Biochemist: The target is single-stranded DNA-binding protein from Acinetobacter: MANLNRVTVMGVLGRDPETKQFPNGGSITTFSVATSEHWKDKTTGERKQATEWHRITTNNRLAEIASKYLKKGGKVYIEGSLRTRKWKDQSGSDREVTEIKADELQLL

The starting nanobody, numbered sequentially along its chain, is: QVQLVESGGGLVQVGGSLRLSCVVSGSISSSFLMGWYRQAPGKRREMVADILNPSITDYAGSVKGRFTISRDNAKKTSYLQMNNVKPEDTGVYYCRLYTSRGYWGQGTQVTVSS

In silico complex, binder last:
């Protein structure tokens, strides 16, 4: 078996997480985590910054923990895998999003 | 692959103390989220305590102030210190590892006698 799908990110939440409950008693909590890079432009000498937003999904007990303890400005460490969801929106257009499905998290 | 083994259960008198242990074996990070649950006969399994990092613990209202959860990351062990136990604390106590797969121990019986 020669494949691997693993992602590690550590960063800051930009907004409070959102939680959805399912009829069967399960839940999903989603949030976004910012990671930033800073550098100096070699040509202009200007300070530059790039921020990448990572969409995180958590299920069941991890979702409950994320919902209860994570908030805007909170720092989190995530291990998980990349997942792409695809669907058609109300107008019939194809949509997709790539998310990190969390396997573990640490509240920092 | 991951195994959780509870120990330390037994008979304890009302008002007494008991310390439960949960040893985690297998492939797991040195920092882990976990909790303790309990189940009385004929009742649903309920959360008792969570430990998420050294600074973040949480407790069910019925045990707050009486029970203390802790962990020793080097030994991959969580502890539940039960003080001032009451008859309502009787049940099977389970530890639970909080990952996407989720793992439960086999349980350890605690019986509070009057």
């Amino acid at each position: 078996m020669a494949n691997l799908n693993r992602v590690t990110v550590m960063g800051v939440l930009g907004r409070d997480p959102e939680t959805k409950q399912f009829p069967n008693g399960g839940s999903i909590t989603t949030f976004s985590v910012a990671t930033s890079e800073h550098w100096k432009d070699k040509t202009t000498g200007e300070r530059k910054q790039a921020t990448e937003w990572h969409r995180i999904t958590t299920n069941n007990r991890l979702a409950e923990i994320a919902s209860k303890y994570l908030k805007k400005g909170g720092k989190v460490y995530i291990e998980g895998s990349l997942r792409t969801r695809k669907w058609k929106d109300q107008s019939g257009s194809d949509r997709e999003v790539t998310e990190i499905k969390a396997d573990e998290l640490q509240l920092l | 692959q991951v195994q959780l083994v509870e120990s330390g259960g037994g008979l304890v008198q009302v008002g007494g103390s008991l310390r439960l242990s949960c040893v985690v074996s297998g492939s797991i990070s040195s920092s882990f989220l976990m909790g303790w649950y309990r189940q009385a006969p004929g009742k649903r399994r309920e959360m008792v305590a969570d430990i998420l990092n050294p600074s973040i613990t949480d407790y069910a209202g019925s045990v707050k102030g009486r029970f203390t959860i802790s962990r020793d990351n080097a030994k991959k062990t969580s502890y539940l210190q039960m003080n001032n136990v009451k008859p309502e604390d009787t049940g099977v106590y389970y530890c639970r590892l909080y990952t996407s797969r989720g793992y439960w121990g086999q349980g350890t019986q605690v019986t509070v006698s009057s």

Structural biologist: Every structure and outcome here is a computed prediction, with no experimental confirmation.

Biochemist: How would L33F with D50L change the binder's engagement with the target?

Structural biologist: It greatly weakens predicted engagement. In the starting design, L33 in CDR1 rests against target L105, and D50 in CDR2 forms a salt bridge with target R61. The variant has no reliable pose. Leucine cannot replace that charge pairing, though the bulkier phenylalanine may also be responsible.

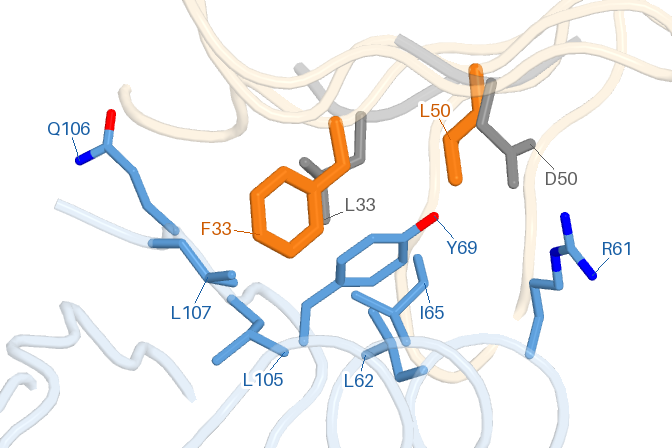
L33F and D50L near target R61, I65 and L105, with old side chains gray, new ones orange and target residues blue. These views use one predicted model apiece and draw its polar contacts as dashes; a bond that most other predictions lack is treated as absent in the text.

Biochemist: Would the S30K, D50E variant be a stronger or a weaker candidate?

Structural biologist: Much stronger, by prediction, and it becomes the current lead. The longer E50 keeps the salt bridge to target R61, adds one to K68 and takes over from binder D58 in hydrogen bonding to target Y69. Position 30 in CDR1 makes no steady contact before or after, but neither substitution can be credited alone.

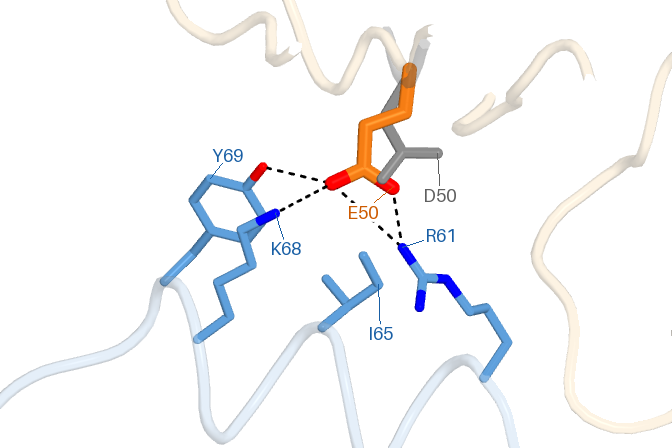
D50E beside target R61, K68 and Y69.

Biochemist: Is this binder worse than the current lead after N53W and D58W?

Structural biologist: Yes, it is predicted to bind far worse. In CDR2, N53 hydrogen bonds to the backbone of target L107, and D58 pairs with target K68. The variant cannot be placed confidently; large rings may simply not suit these polar positions.

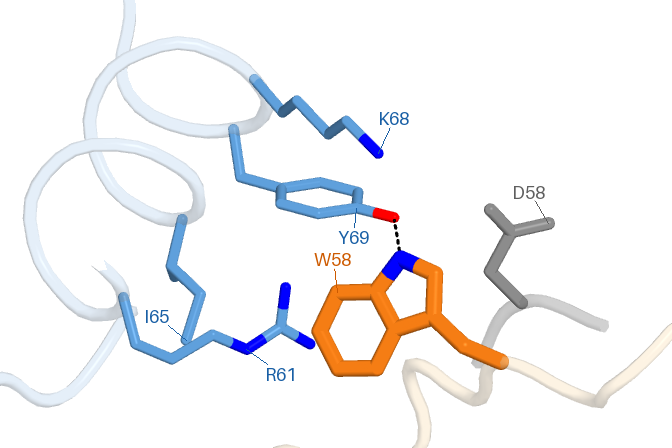
D58W beside target K68 and Y69.

Biochemist: How's binding affected by D58S with Y98L?

Structural biologist: Very negatively, in the model. S58 only grazes target K68 and Y69, giving up the salt bridge, and binder E50 loses its bonds to those residues. In CDR3, Y98 lies against target R61 and I65, whereas leucine reaches only I65. Either loss could matter.

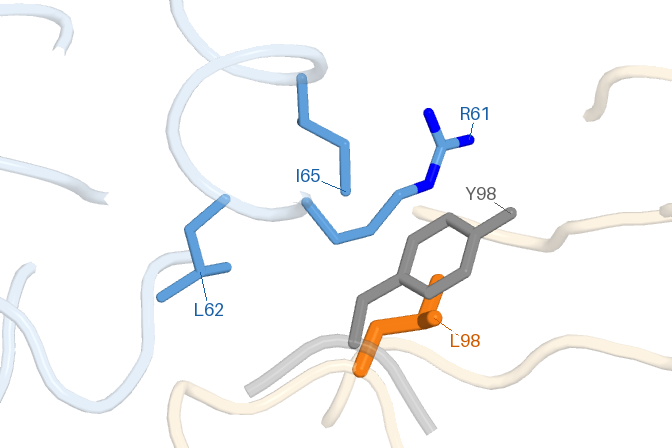
Y98L near target R61, L62 and I65.

Biochemist: Is the Y98F, S100R variant a poorer binder than the current lead?

Structural biologist: Yes, it is expected to be poorer. F98 retains the packing against target R61 and I65. R100 in CDR3 keeps the backbone hydrogen bond to target D103 and trades serine's side-chain bond for a salt bridge, but comes close to target K101. That repulsion, or the missing tyrosine hydroxyl, may be the cost.

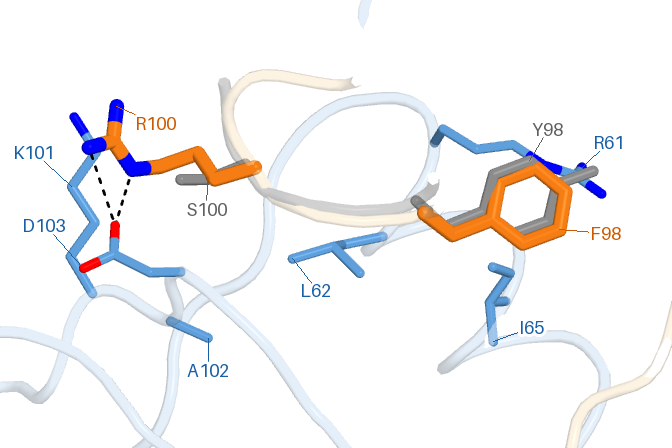
S100R and Y98F with target R61, I65, K101 and D103.

Biochemist: How would I28V with D58E change engagement?

Structural biologist: Predicted engagement is about unchanged, so the current lead stays. I28 in CDR1 only brushes target E104, and valine makes no lasting contact. E58 still pairs with target K68 and gains a hydrogen bond to Y69, while binder E50 loses both partners. The glutamates seem to trade roles.

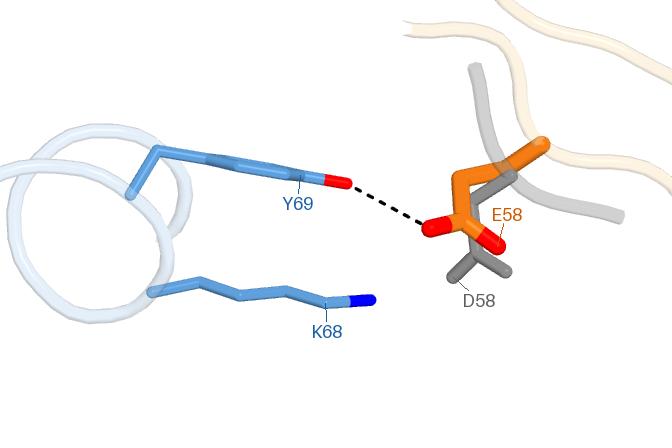
D58E beside target K68 and Y69.

Biochemist: Would T99V with S100Y make a stronger or a weaker candidate?

Structural biologist: Far weaker, the prediction suggests. In CDR3, T99 sits against target E104, and S100 bonds to target D103 through backbone and side chain. No dependable pose emerges, perhaps because tyrosine is too large for this close approach to the target's strand.

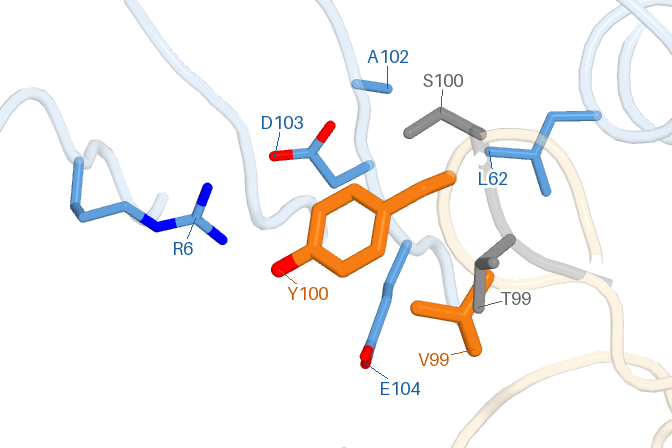
S100Y and T99V laid onto the earlier design's pose, near target D103 and E104.

Biochemist: Does it bind worse than the current lead after R96W and S100V?

Structural biologist: Yes, modelled binding is worse. W96 in CDR3 removes a positive charge beside target R61 and packs against R61 and I65. However, V100 leaves target D103 for Q106, and the pose shifts. New contacts, including binder Y37 bonding to target R61, apparently fail to offset packing lost by binder S31, L33 and L52.

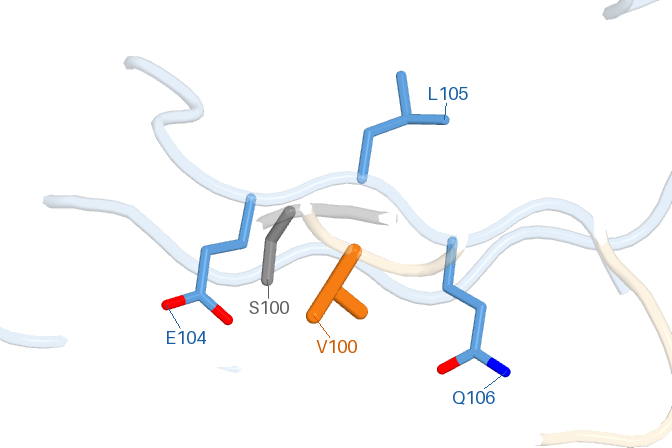
S100V near target E104, L105 and Q106, with the old binder laid onto the new pose.

Biochemist: How's binding affected by E50D with D58N?

Structural biologist: Positively, by prediction, and this becomes the current lead, retaining S30K. D50 pairs only with target R61, and N58 hydrogen bonds to target Y69. Both give up salt bridges to target K68, which therefore look dispensable. Binder I28 now settles against target E104, and binder L33 against target I65. Less crowding of negative charge in CDR2 may allow a closer fit.

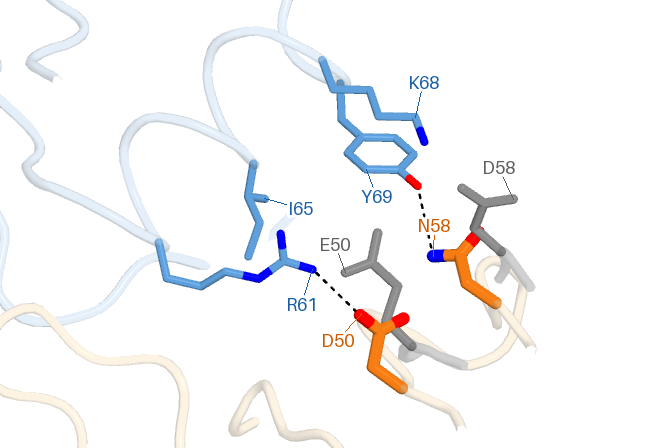
E50D and D58N with target R61, K68 and Y69.

Biochemist: Is the L33I, Y98L variant a poorer binder than the current lead?

Structural biologist: Yes, far poorer in the prediction, with no trustworthy pose. Binder L33 normally contacts target I65 and L105, while binder Y98 covers target R61 and I65. Changing one side chain's branching and removing the other's ring plausibly disrupts this shared patch.

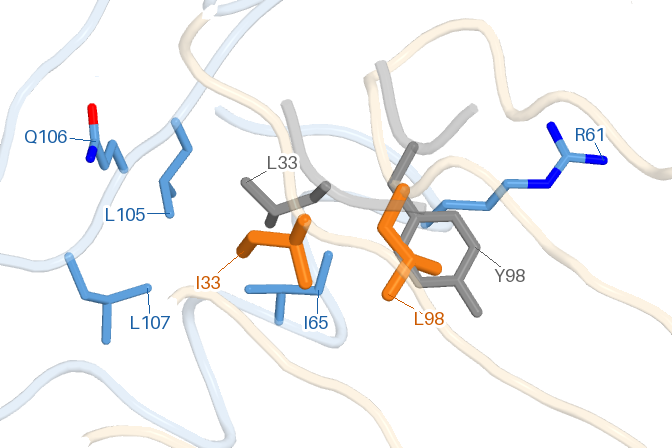
L33I and Y98L around target R61, I65 and L105.

Biochemist: How would D50E with I56F change engagement?

Structural biologist: It sharply weakens computed engagement. E50 keeps the bridge to target R61, this time without pairing with K68. F56 in CDR2 touches target L107 as well as isoleucine's partner, Y69. Meanwhile binder I28 loses its packing with target E104, and binder L33 with target I65, so the larger side chains may unsettle CDR1.

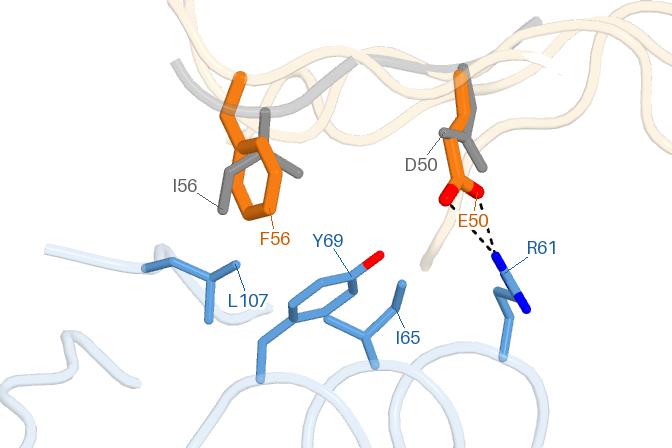
I56F and D50E with target R61, Y69 and L107.

Biochemist: Would the S29R, Y98Q variant be a stronger or a weaker candidate?

Structural biologist: Much weaker, as modelled, and its placement is uncertain. S29 in CDR1 hydrogen bonds to target E104 through backbone and side chain. Arginine may fit poorly there despite its complementary charge, and glutamine lacks the ring that Y98 lays against target R61 and I65.

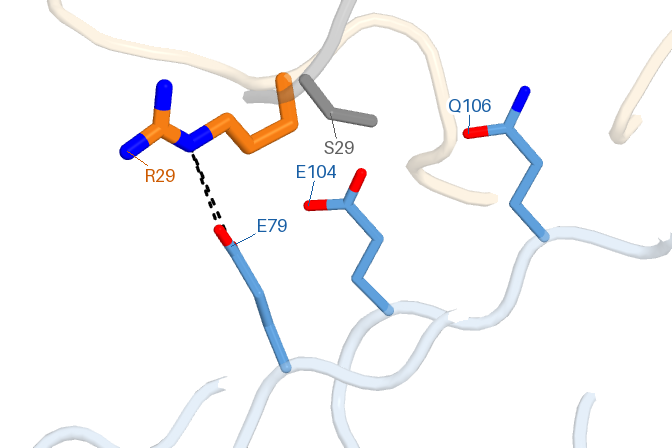
S29R near target E79, E104 and Q106.

Biochemist: Is the binder worse than the current lead after I28T and Y98R?

Structural biologist: Yes, predicted binding is far worse, without a convincing pose. Threonine offers less nonpolar surface than I28 presents to target E104. Arginine replaces the ring beside target R61 and I65 with a charge that R61 could repel.

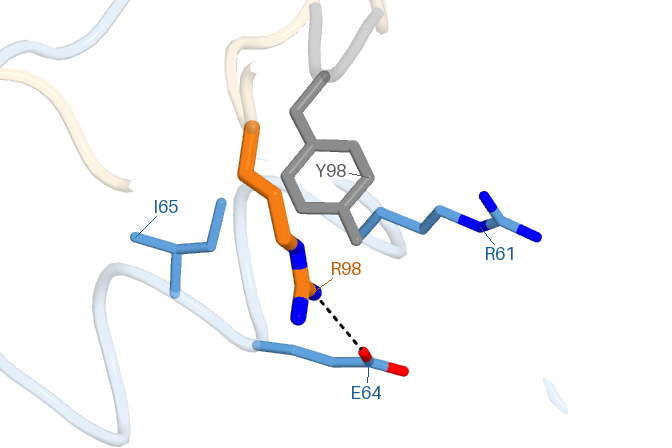
Y98R near target R61, E64 and I65.

Biochemist: How's binding affected by S27E with S100D?

Structural biologist: It isn't, really, in the model, and neither is carried forward. Position 27 in CDR1 goes from skimming target E104 to skimming R6. D100 keeps the backbone bond to target D103, hydrogen bonds to target N59 and pairs with K101. Repulsion from D103 and lost packing by binder I28 and L33 may cancel those gains.

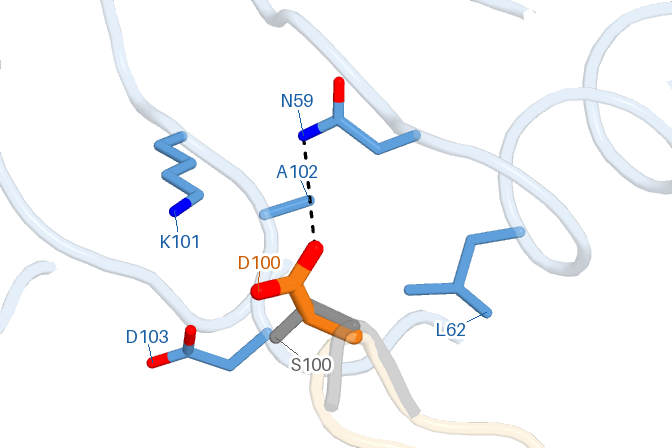
S100D among target N59, K101 and D103.

Biochemist: Is the S29R, L52A variant a poorer binder than the current lead?

Structural biologist: Yes, it is expected to be much poorer, and no pose is credible. It replaces the serine bonded to target E104 and truncates L52 in CDR2, which nestles among target I65, Y69 and L107. Alanine probably leaves that hydrophobic patch underfilled.

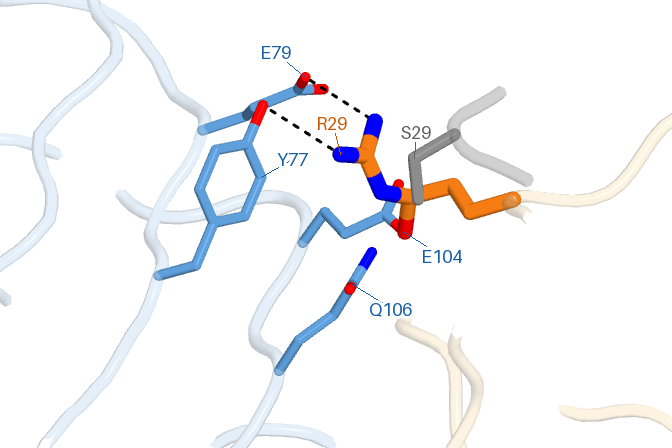
S29R with target Y77, E79, E104 and Q106.

Biochemist: How would S29N with N58S change engagement?

Structural biologist: It weakens modelled engagement greatly, leaving no reliable pose. Binder S29 bonds to target E104, and binder N58 to target Y69. Both replacements can form hydrogen bonds, so side-chain length and geometry may matter as much as polarity.

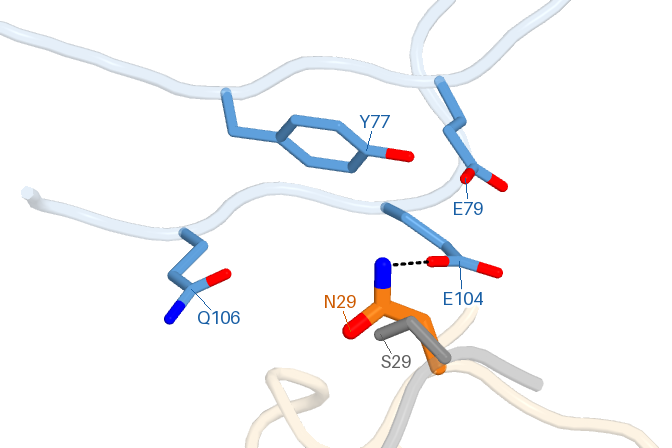
S29N near target E79, E104 and Q106.

Biochemist: Would I28Y with L33I make a stronger or a weaker candidate?

Structural biologist: Weaker, by prediction. Where I28 packs against target E104, tyrosine only grazes it and target R6 and E79, and binder S29 loses its backbone bond to E104. I33 preserves leucine's contacts with target I65 and L105, which points tentatively to position 28.

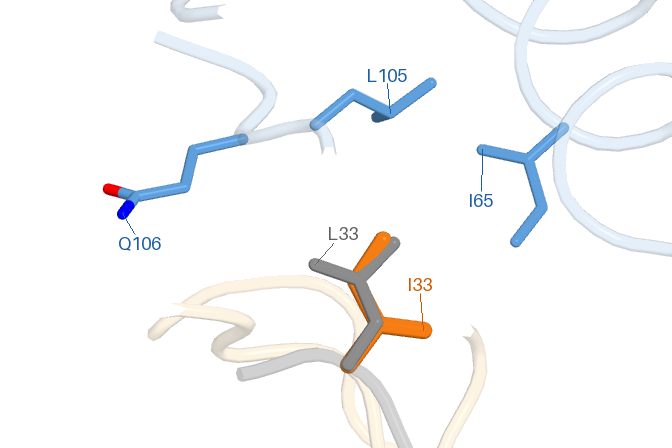
L33I beside target I65, L105 and Q106.

Biochemist: Does it bind worse than the current lead after R96K and S100V?

Structural biologist: Yes, computed binding is worse. K96 loses arginine's contact with target R61. V100 keeps the backbone bond and packing with target D103 but has no hydroxyl to offer it. Around target E104, binder T99 gains packing, while I28 loses its packing and S29 its backbone bond.

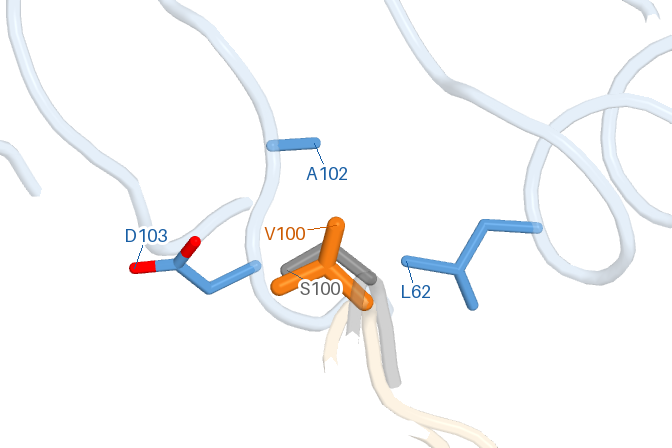
S100V near target L62, A102 and D103.

Biochemist: Which design is best overall?

Structural biologist: The one carrying S30K and D58N, with D50 restored. It is predicted to bind far better than the start, with moderate confidence in the interface. Its sequence is: QVQLVESGGGLVQVGGSLRLSCVVSGSISKSFLMGWYRQAPGKRREMVADILNPSITNYAGSVKGRFTISRDNAKKTSYLQMNNVKPEDTGVYYCRLYTSRGYWGQGTQVTVSS

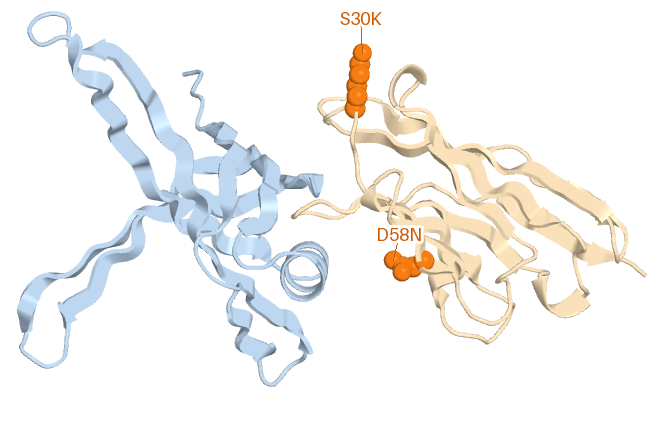
The final complex, with the target pale blue, the binder pale orange and the S30K and D58N side chains as orange spheres.

Biochemist: What does this target want from a binder?

Structural biologist: The predictions favor hydrophobic cover over target I65, Y69, L105 and L107, supplied by binder L33, L52 and I56, with the ring of Y98 across target R61 and I65. Beside that patch, they favor aspartate at binder position 50 for target R61, together with neutral asparagine at 58 for target Y69.

Along the target's strand, they favor compact hydrogen-bonding side chains: binder S29 for target E104, S100 for D103, and N53 for the L107 backbone. Binder I28 and S31 add packing, and aspartate appears tolerable at 100.

They disfavor designs that put bulk at those polar positions, shorten L52 or replace Y98, and extra salt bridges do not reliably help. Because substitutions come in pairs, each preference at a single position remains an inference.